# Side-chain changes in a minibinder against a PAC domain-containing protein

The target was a PAC domain-containing protein, or possibly one domain of it. Its site combined a helix bearing aromatic and aliphatic side chains with a loop of acidic and nonpolar residues.

Target sequence: MLENISLEETLVGYYTWNIGQNLIYLDAVAARLREFSAEKAACGIPVEDFIAQIESGSRARVAKAVYNSLTNGVFYDQEYRIQLKSGGFRWLRTTGRVLLDSDQLPIMAMGTVRDVSAGKILLM

Starting 80-residue minibinder: PTPDQIEEAEILARMLARVQEALDENGRPERIEVMLIDGRQFVRITNSVGEVELLQDEGESAISFYARVRAAIKRLRDAQ

A model of the two together, with the target as the first chain:
Amino acid sequence: MLENISLEETLVGYYTWNIGQNLIYLDAVAARLREFSAEKAACGIPVEDFIAQIESGSRARVAKAVYNSLTNGVFYDQEYRIQLKSGGFRWLRTTGRVLLDSDQLPIMAMGTVRDVSAGKILLM
Amino acid sequence: PTPDQIEEAEILARMLARVQEALDENGRPERIEVMLIDGRQFVRITNSVGEVELLQDEGESAISFYARVRAAIKRLRDAQ
Repeated sequence: MLENISLEETLVGYYTWNIGQNLIYLDAVAARLREFSAEKAACGIPVEDFIAQIESGSRARVAKAVYNSLTNGVFYDQEYRIQLKSGGFRWLRTTGRVLLDSDQLPIMAMGTVRDVSAGKILLM
Repeated sequence: PTPDQIEEAEILARMLARVQEALDENGRPERIEVMLIDGRQFVRITNSVGEVELLQDEGESAISFYARVRAAIKRLRDAQ
């Protein structure tokens, strides 16, 4: 039996993080998913603003995963719920990997963000 | 300090220790000293041409302060 997964195209947002300046840049999809203006997405957003969106019960876990990726180069892959300014919430899955400089220190990270809320309601 | 503040300070210390290890392994002259001053992280970075001192701002996250430290190392290195 074919699964009853929605065949609706899932848009993938992309981000890059300049770690030395602590500025995250978002493409249009990522900006919409996280409710940042196109201007902020282009000018760069400090990572604290991303963590602040996360439901308070998950912030420590997500922050630890970010730190682990920065210190040990572990592939980042976290799901968490963010609170929307528009009301309600959205489940996001965010992935990323760290790029290193010539001294093997993190200088950039890049990855994806996806809305995974539909998967949560299909568990009925 | 709260348990969360203590944990963030420990994370920052591990991140900065990794930076020093990488600098040492690559023959870089920069030295990082970390201490707590009134519950806030203080960092001094030195090399042959100078030094930079940074105090974690009140309410500043470990990641944000780490980024400031990384930028300071680069500035000090570029001045060489």

All structures, and every gain, loss or lack of change described here, were estimated by computation rather than measured. Each step was compared with the baseline, the best design up to that point.

## Contacts along the binder's two helices

Step 1 put glutamine in place of Ile11, which lay in the binder's first helix against the target's Tyr67. Predicted affinity was much lower, and no reliable pose emerged. A polar amide probably made a poor partner for the aromatic ring.

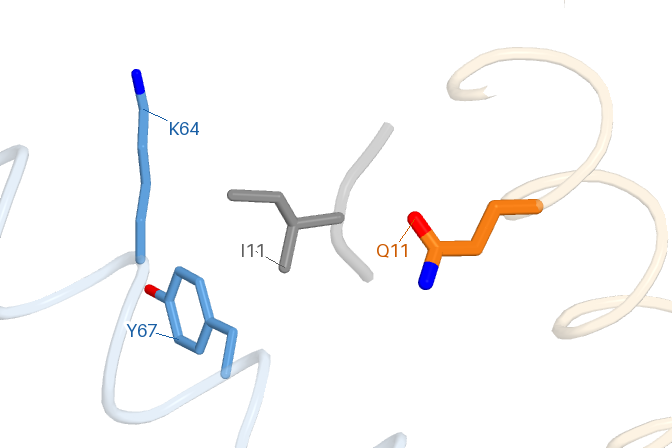
Glutamine (orange) in place of Ile11 (gray), overlaid on the baseline pose near target Lys64 and Tyr67 (blue). Each close-up shows one of several predicted models, with close polar atoms joined by dashes; only those that persist from model to model count as bonds in the text.

In the second helix, step 2 tried lysine in place of Ala71, which grazed the target's Gly20. The change was predicted to be very harmful. The binder's placement became uncertain, perhaps because a long, charged side chain did not fit there.

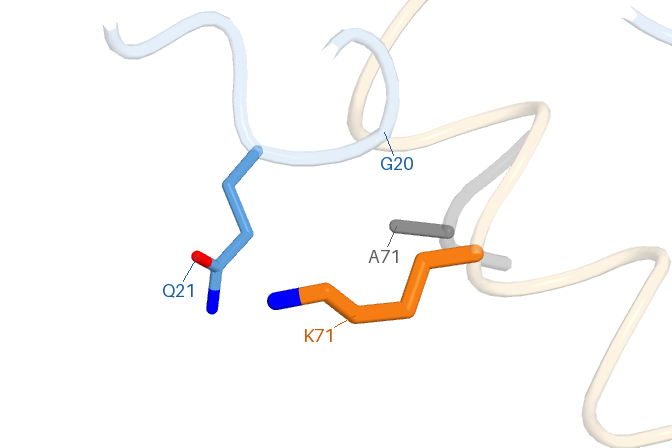
Lysine in place of Ala71, near target Gly20 and Gln21.

Step 3 introduced phenylalanine in place of Tyr66, a second-helix residue in faint contact with the target's Ile19 and Pro106. Predicted affinity was far lower. Without a dependable pose, the cost of removing the hydroxyl went unexplained.

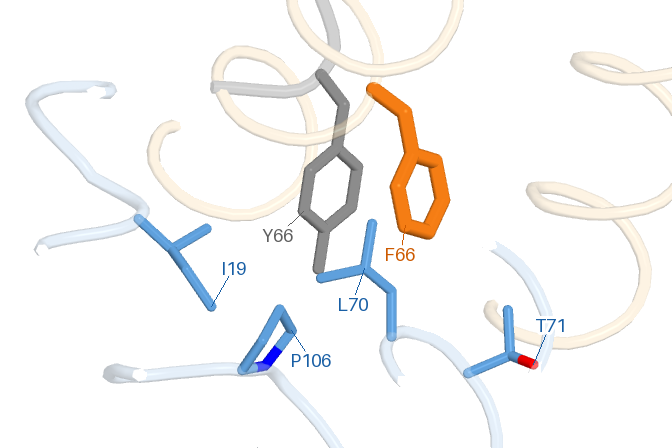
Phenylalanine in place of Tyr66, with target Ile19, Leu70, Thr71 and Pro106.

Further along that helix, step 4 put glutamine in place of Arg77, which formed a salt bridge with the target's Asp103. This was predicted to be strongly harmful and left the pose unresolved. The starting design may have depended on that charge pair.

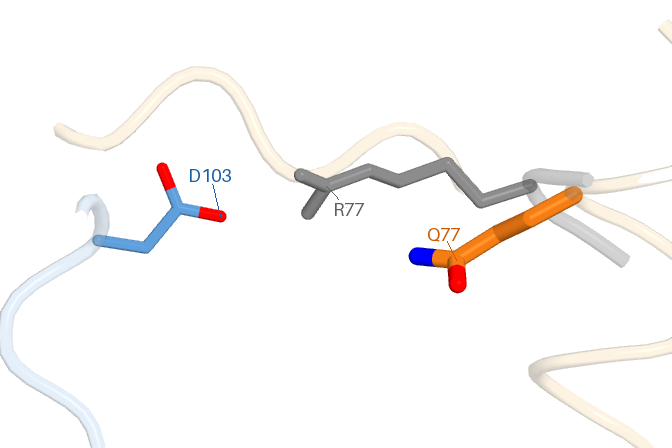
Glutamine in place of Arg77, overlaid on the baseline pose beside target Asp103.

Step 5 tested serine in place of Ala22, where the first helix met the target's Leu105. Predicted affinity was lower, with no trustworthy pose. Serine is more polar than alanine and less suited to helices, and either property could have mattered.

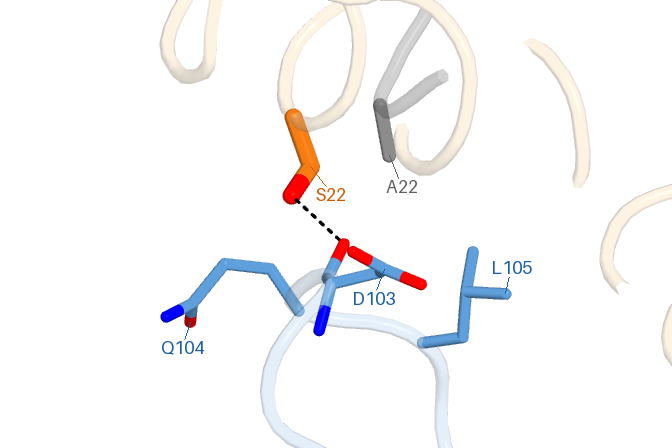
Serine in place of Ala22, near target Asp103, Gln104 and Leu105.

Step 6 returned to the contact with the target's Tyr67, with serine in place of Ile11. The change was predicted to be very harmful, and the binder could not be placed reliably. As with glutamine, lost nonpolar contact was a likely cause.

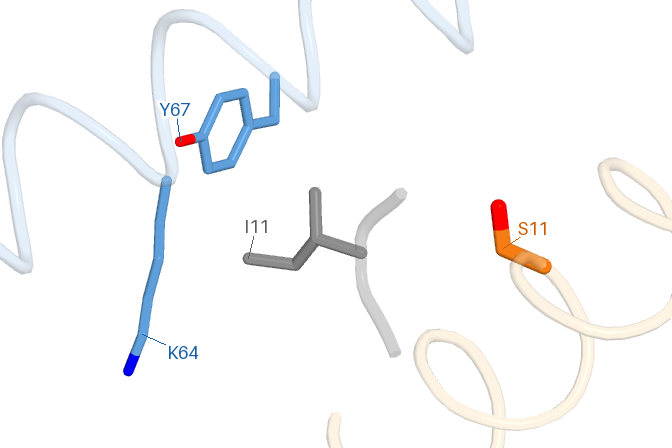
Serine in place of Ile11, overlaid on the baseline pose near target Lys64 and Tyr67.

## The middle of the second helix and other binder surfaces

Step 7 put leucine in place of Ala67, a second-helix residue that only brushed the target's Ile19, Gly20 and Asn22. Predicted affinity was much higher, and this became the baseline. The leucine rested against the target's Asn22, and the pose shifted. Binder Glu8 gained packing and a backbone hydrogen bond with target Tyr67, and binder Ile11 reached target Thr71. Meanwhile, binder Met15 left target Tyr67 and Leu70, and binder Ala22 left target Leu105. The larger side chain probably filled a gap and reseated the helices.

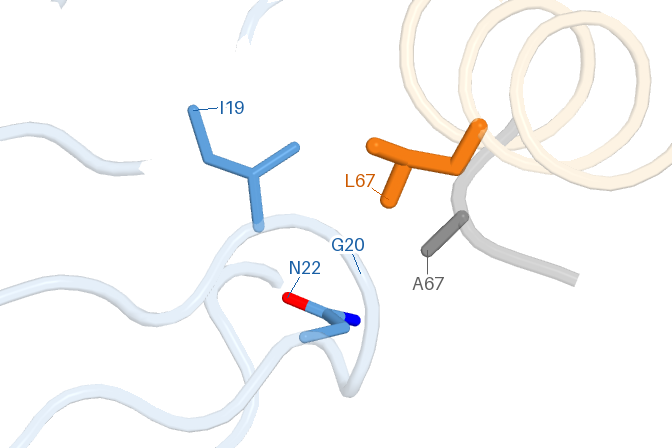
Leucine in place of Ala67, with target Ile19, Gly20 and Asn22.

On the binder's third strand, step 8 tried arginine in place of Glu51, which had no lasting contact with the target. The charge reversal was predicted to be very harmful. Arginine made no steady contact either, but the contacts just gained by binder Glu8 and Ile11 disappeared, while others formed further along the first helix. The effect seemed indirect, and its cause was unclear.

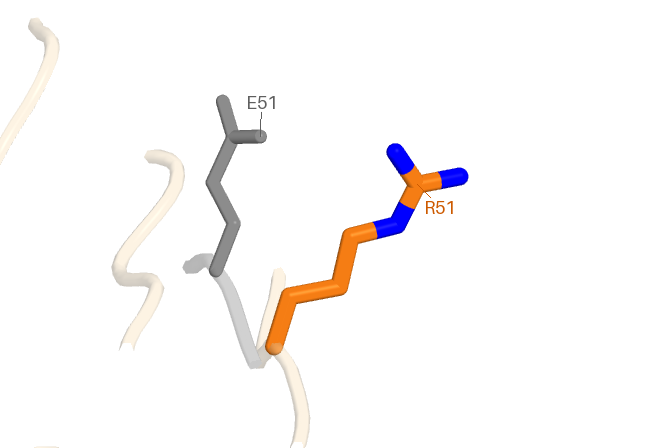
Arginine in place of Glu51, with no target residue near enough to draw.

Step 9 placed proline in place of Ile11, now lying against the target's Tyr67 and Thr71. Predicted affinity was far lower, and no credible pose was found. Proline cannot donate a backbone hydrogen bond and probably distorted the first helix.

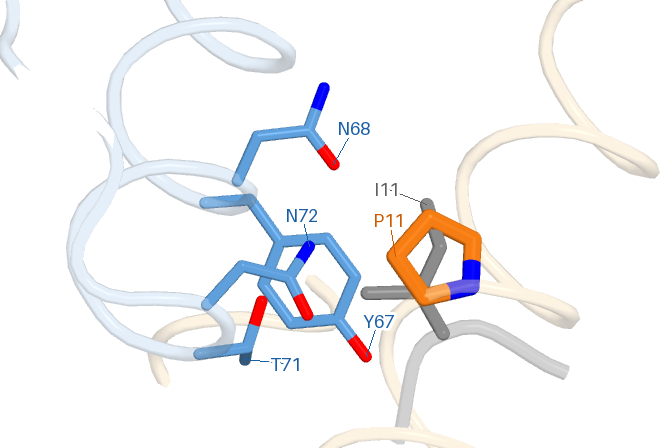
Proline in place of Ile11, overlaid on the baseline pose near target Tyr67, Asn68, Thr71 and Asn72.

Step 10 used tyrosine in place of Leu67, the binder's contact with target Asn22. This was predicted to be strongly harmful. The ring instead met the target's Ile19 and Gly20, and the residue hydrogen-bonded to the backbone of target Pro106. The pose moved, restoring the original packing of binder Met15 and Ala22 while separating binder Ile11 from target Thr71. Tyrosine may have been too bulky for the seating that leucine allowed.

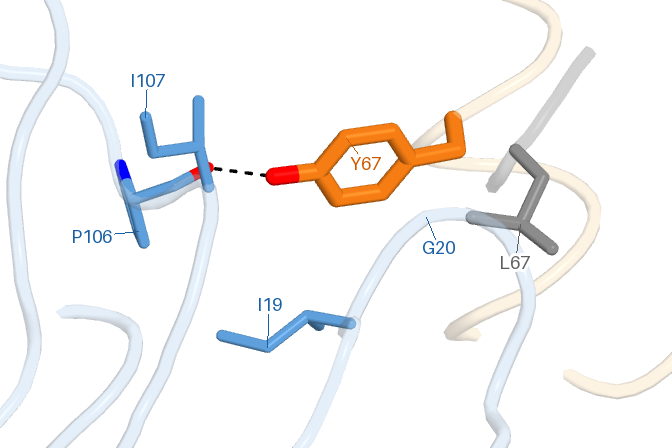
Tyrosine in place of Leu67, with the baseline binder overlaid on the new pose near target Ile19, Gly20, Pro106 and Ile107.

## Facing the target's helix and acidic loop

Step 11 combined valine in place of Ile11 with phenylalanine in place of Tyr66. The isoleucine had touched target Tyr67 and Thr71, and the tyrosine had touched target Leu70, Thr71 and Pro106. Predicted affinity was higher, so both changes joined Leu67 in the baseline. Each new residue kept the same partners, although binder Arg70 stopped packing against target Pro106. Nonpolar side chains plausibly suited this patch, but neither change could be credited alone. Phenylalanine had fared badly in step 3, so its effect apparently depended on the surrounding design.

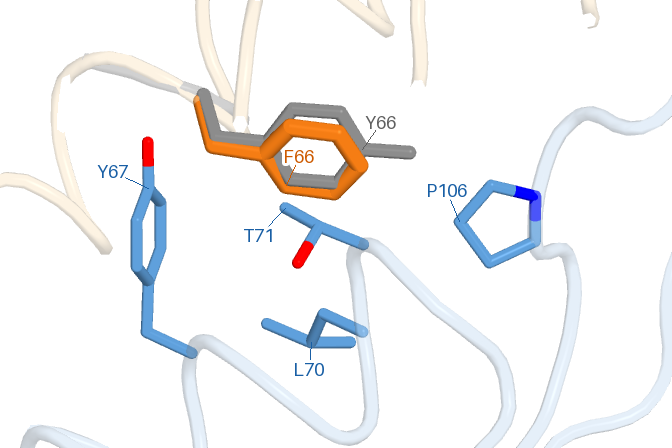
Phenylalanine in place of Tyr66, among target Tyr67, Leu70, Thr71 and Pro106.

Step 12 put leucine in place of Arg77, by then salt-bridged to the target's Asp101 and Asp103. The change was predicted to be harmless but offered no clear gain, and it was not kept. Leucine lay against target Asp103, while binder Lys74 paired with target Asp101 and touched target Leu105. That compensation may explain why losing the arginine was tolerated here, unlike in step 4.

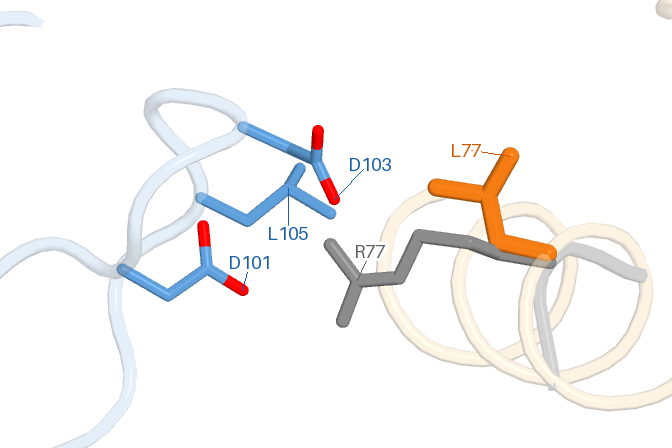
Leucine in place of Arg77, near target Asp101, Asp103 and Leu105.

In the first helix, step 13 tried methionine in place of Val19, which sat against the target's Gln104 and Leu105. Predicted affinity was essentially unchanged, and valine stayed. Methionine met the same partners, suggesting that either nonpolar side chain would serve. Elsewhere, binder Asn26 lost hydrogen bonds to the target loop, perhaps offset by gains such as a salt bridge from binder Arg28 to target Asp103.

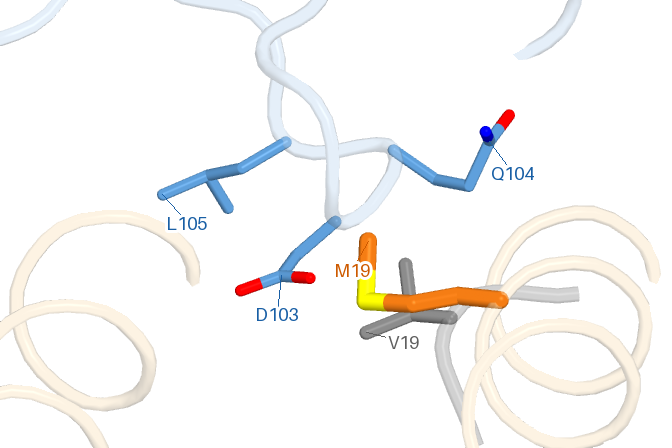
Methionine in place of Val19, beside target Asp103, Gln104 and Leu105.

Step 14 paired methionine in place of Ala62 with arginine in place of Ile73. These second-helix residues had contacted the target's Tyr67 and Leu105, respectively. Together the changes were predicted to be very harmful, leaving no convincing pose. Crowding at the ring or charge beside the leucine could have been responsible, but the two were not tested separately.

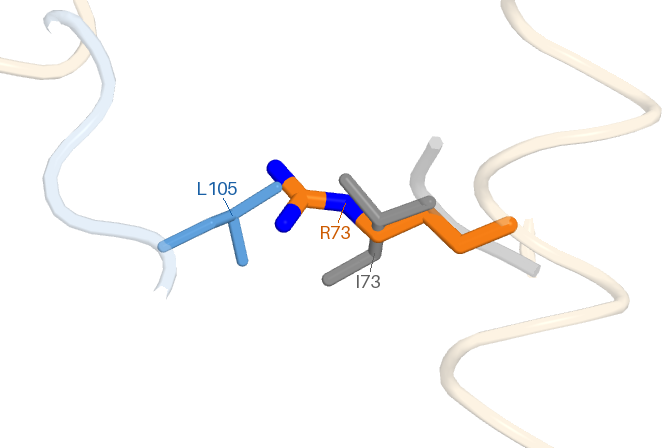
Arginine in place of Ile73, overlaid on the baseline pose beside target Leu105.

In a binder loop, step 15 introduced tyrosine in place of Arg28, which only just reached the target's Asp103. Predicted affinity was much lower, and the pose was uncertain. So light a contact hardly explained the result, though positive charge near the acidic loop may have mattered.

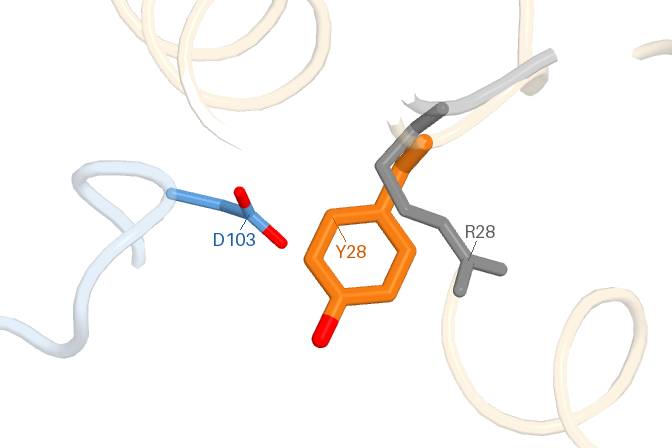
Tyrosine in place of Arg28, overlaid on the baseline pose near target Asp103.

Step 16 put phenylalanine in place of Met15, a first-helix residue resting on the target's Thr71. The change was predicted to be helpful and was kept. The ring retained that contact and also reached target Pro106. A broad, rigid side chain probably spanned the space between the target's helix and loop better than flexible methionine did.

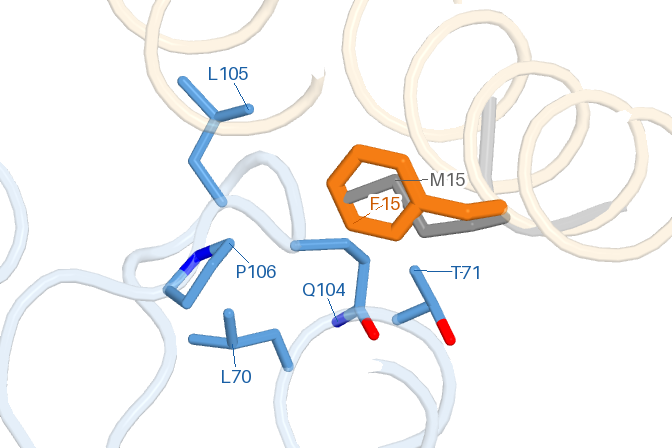
Phenylalanine in place of Met15, with target Leu70, Thr71, Gln104, Leu105 and Pro106.

## The whole interface

The best design carried Val11, Phe15, Phe66 and Leu67. Its predicted affinity was much higher than that of the start, and its interface was modelled with confidence.

Final sequence: PTPDQIEEAEVLARFLARVQEALDENGRPERIEVMLIDGRQFVRITNSVGEVELLQDEGESAISFFLRVRAAIKRLRDAQ

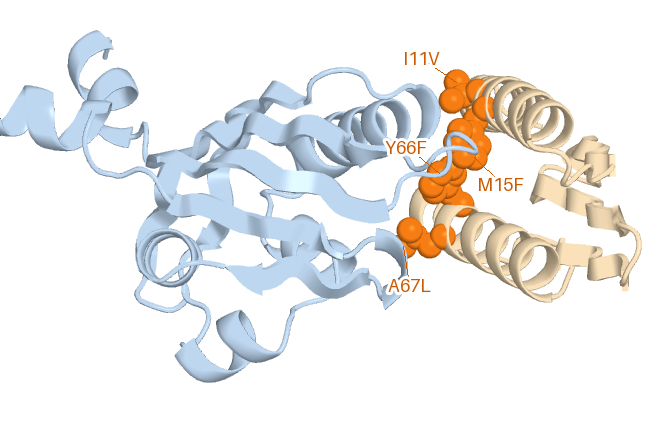
The final complex, with the target pale blue, the binder pale orange and side chains that differ from the start as orange spheres.

The predictions favored a nonpolar binder surface over the target's Tyr67, Leu70, Thr71 and Pro106, with a branched aliphatic residue at binder position 11 and aromatic rings at 15 and 66. At binder position 67, beside target Asn22, they preferred leucine to both alanine and tyrosine.

Toward the target's loop, they favored nonpolar residues at binder positions 19 and 22, and positive charge near target Asp101 and Asp103. Binder Arg28 and Arg77 supplied that charge, although leucine could replace Arg77 in a later design. The changes to avoid in the binder were polar residues or proline at 11, serine at 22, tyrosine at 28, arginine at 51, lysine at 71, and methionine at 62 combined with arginine at 73.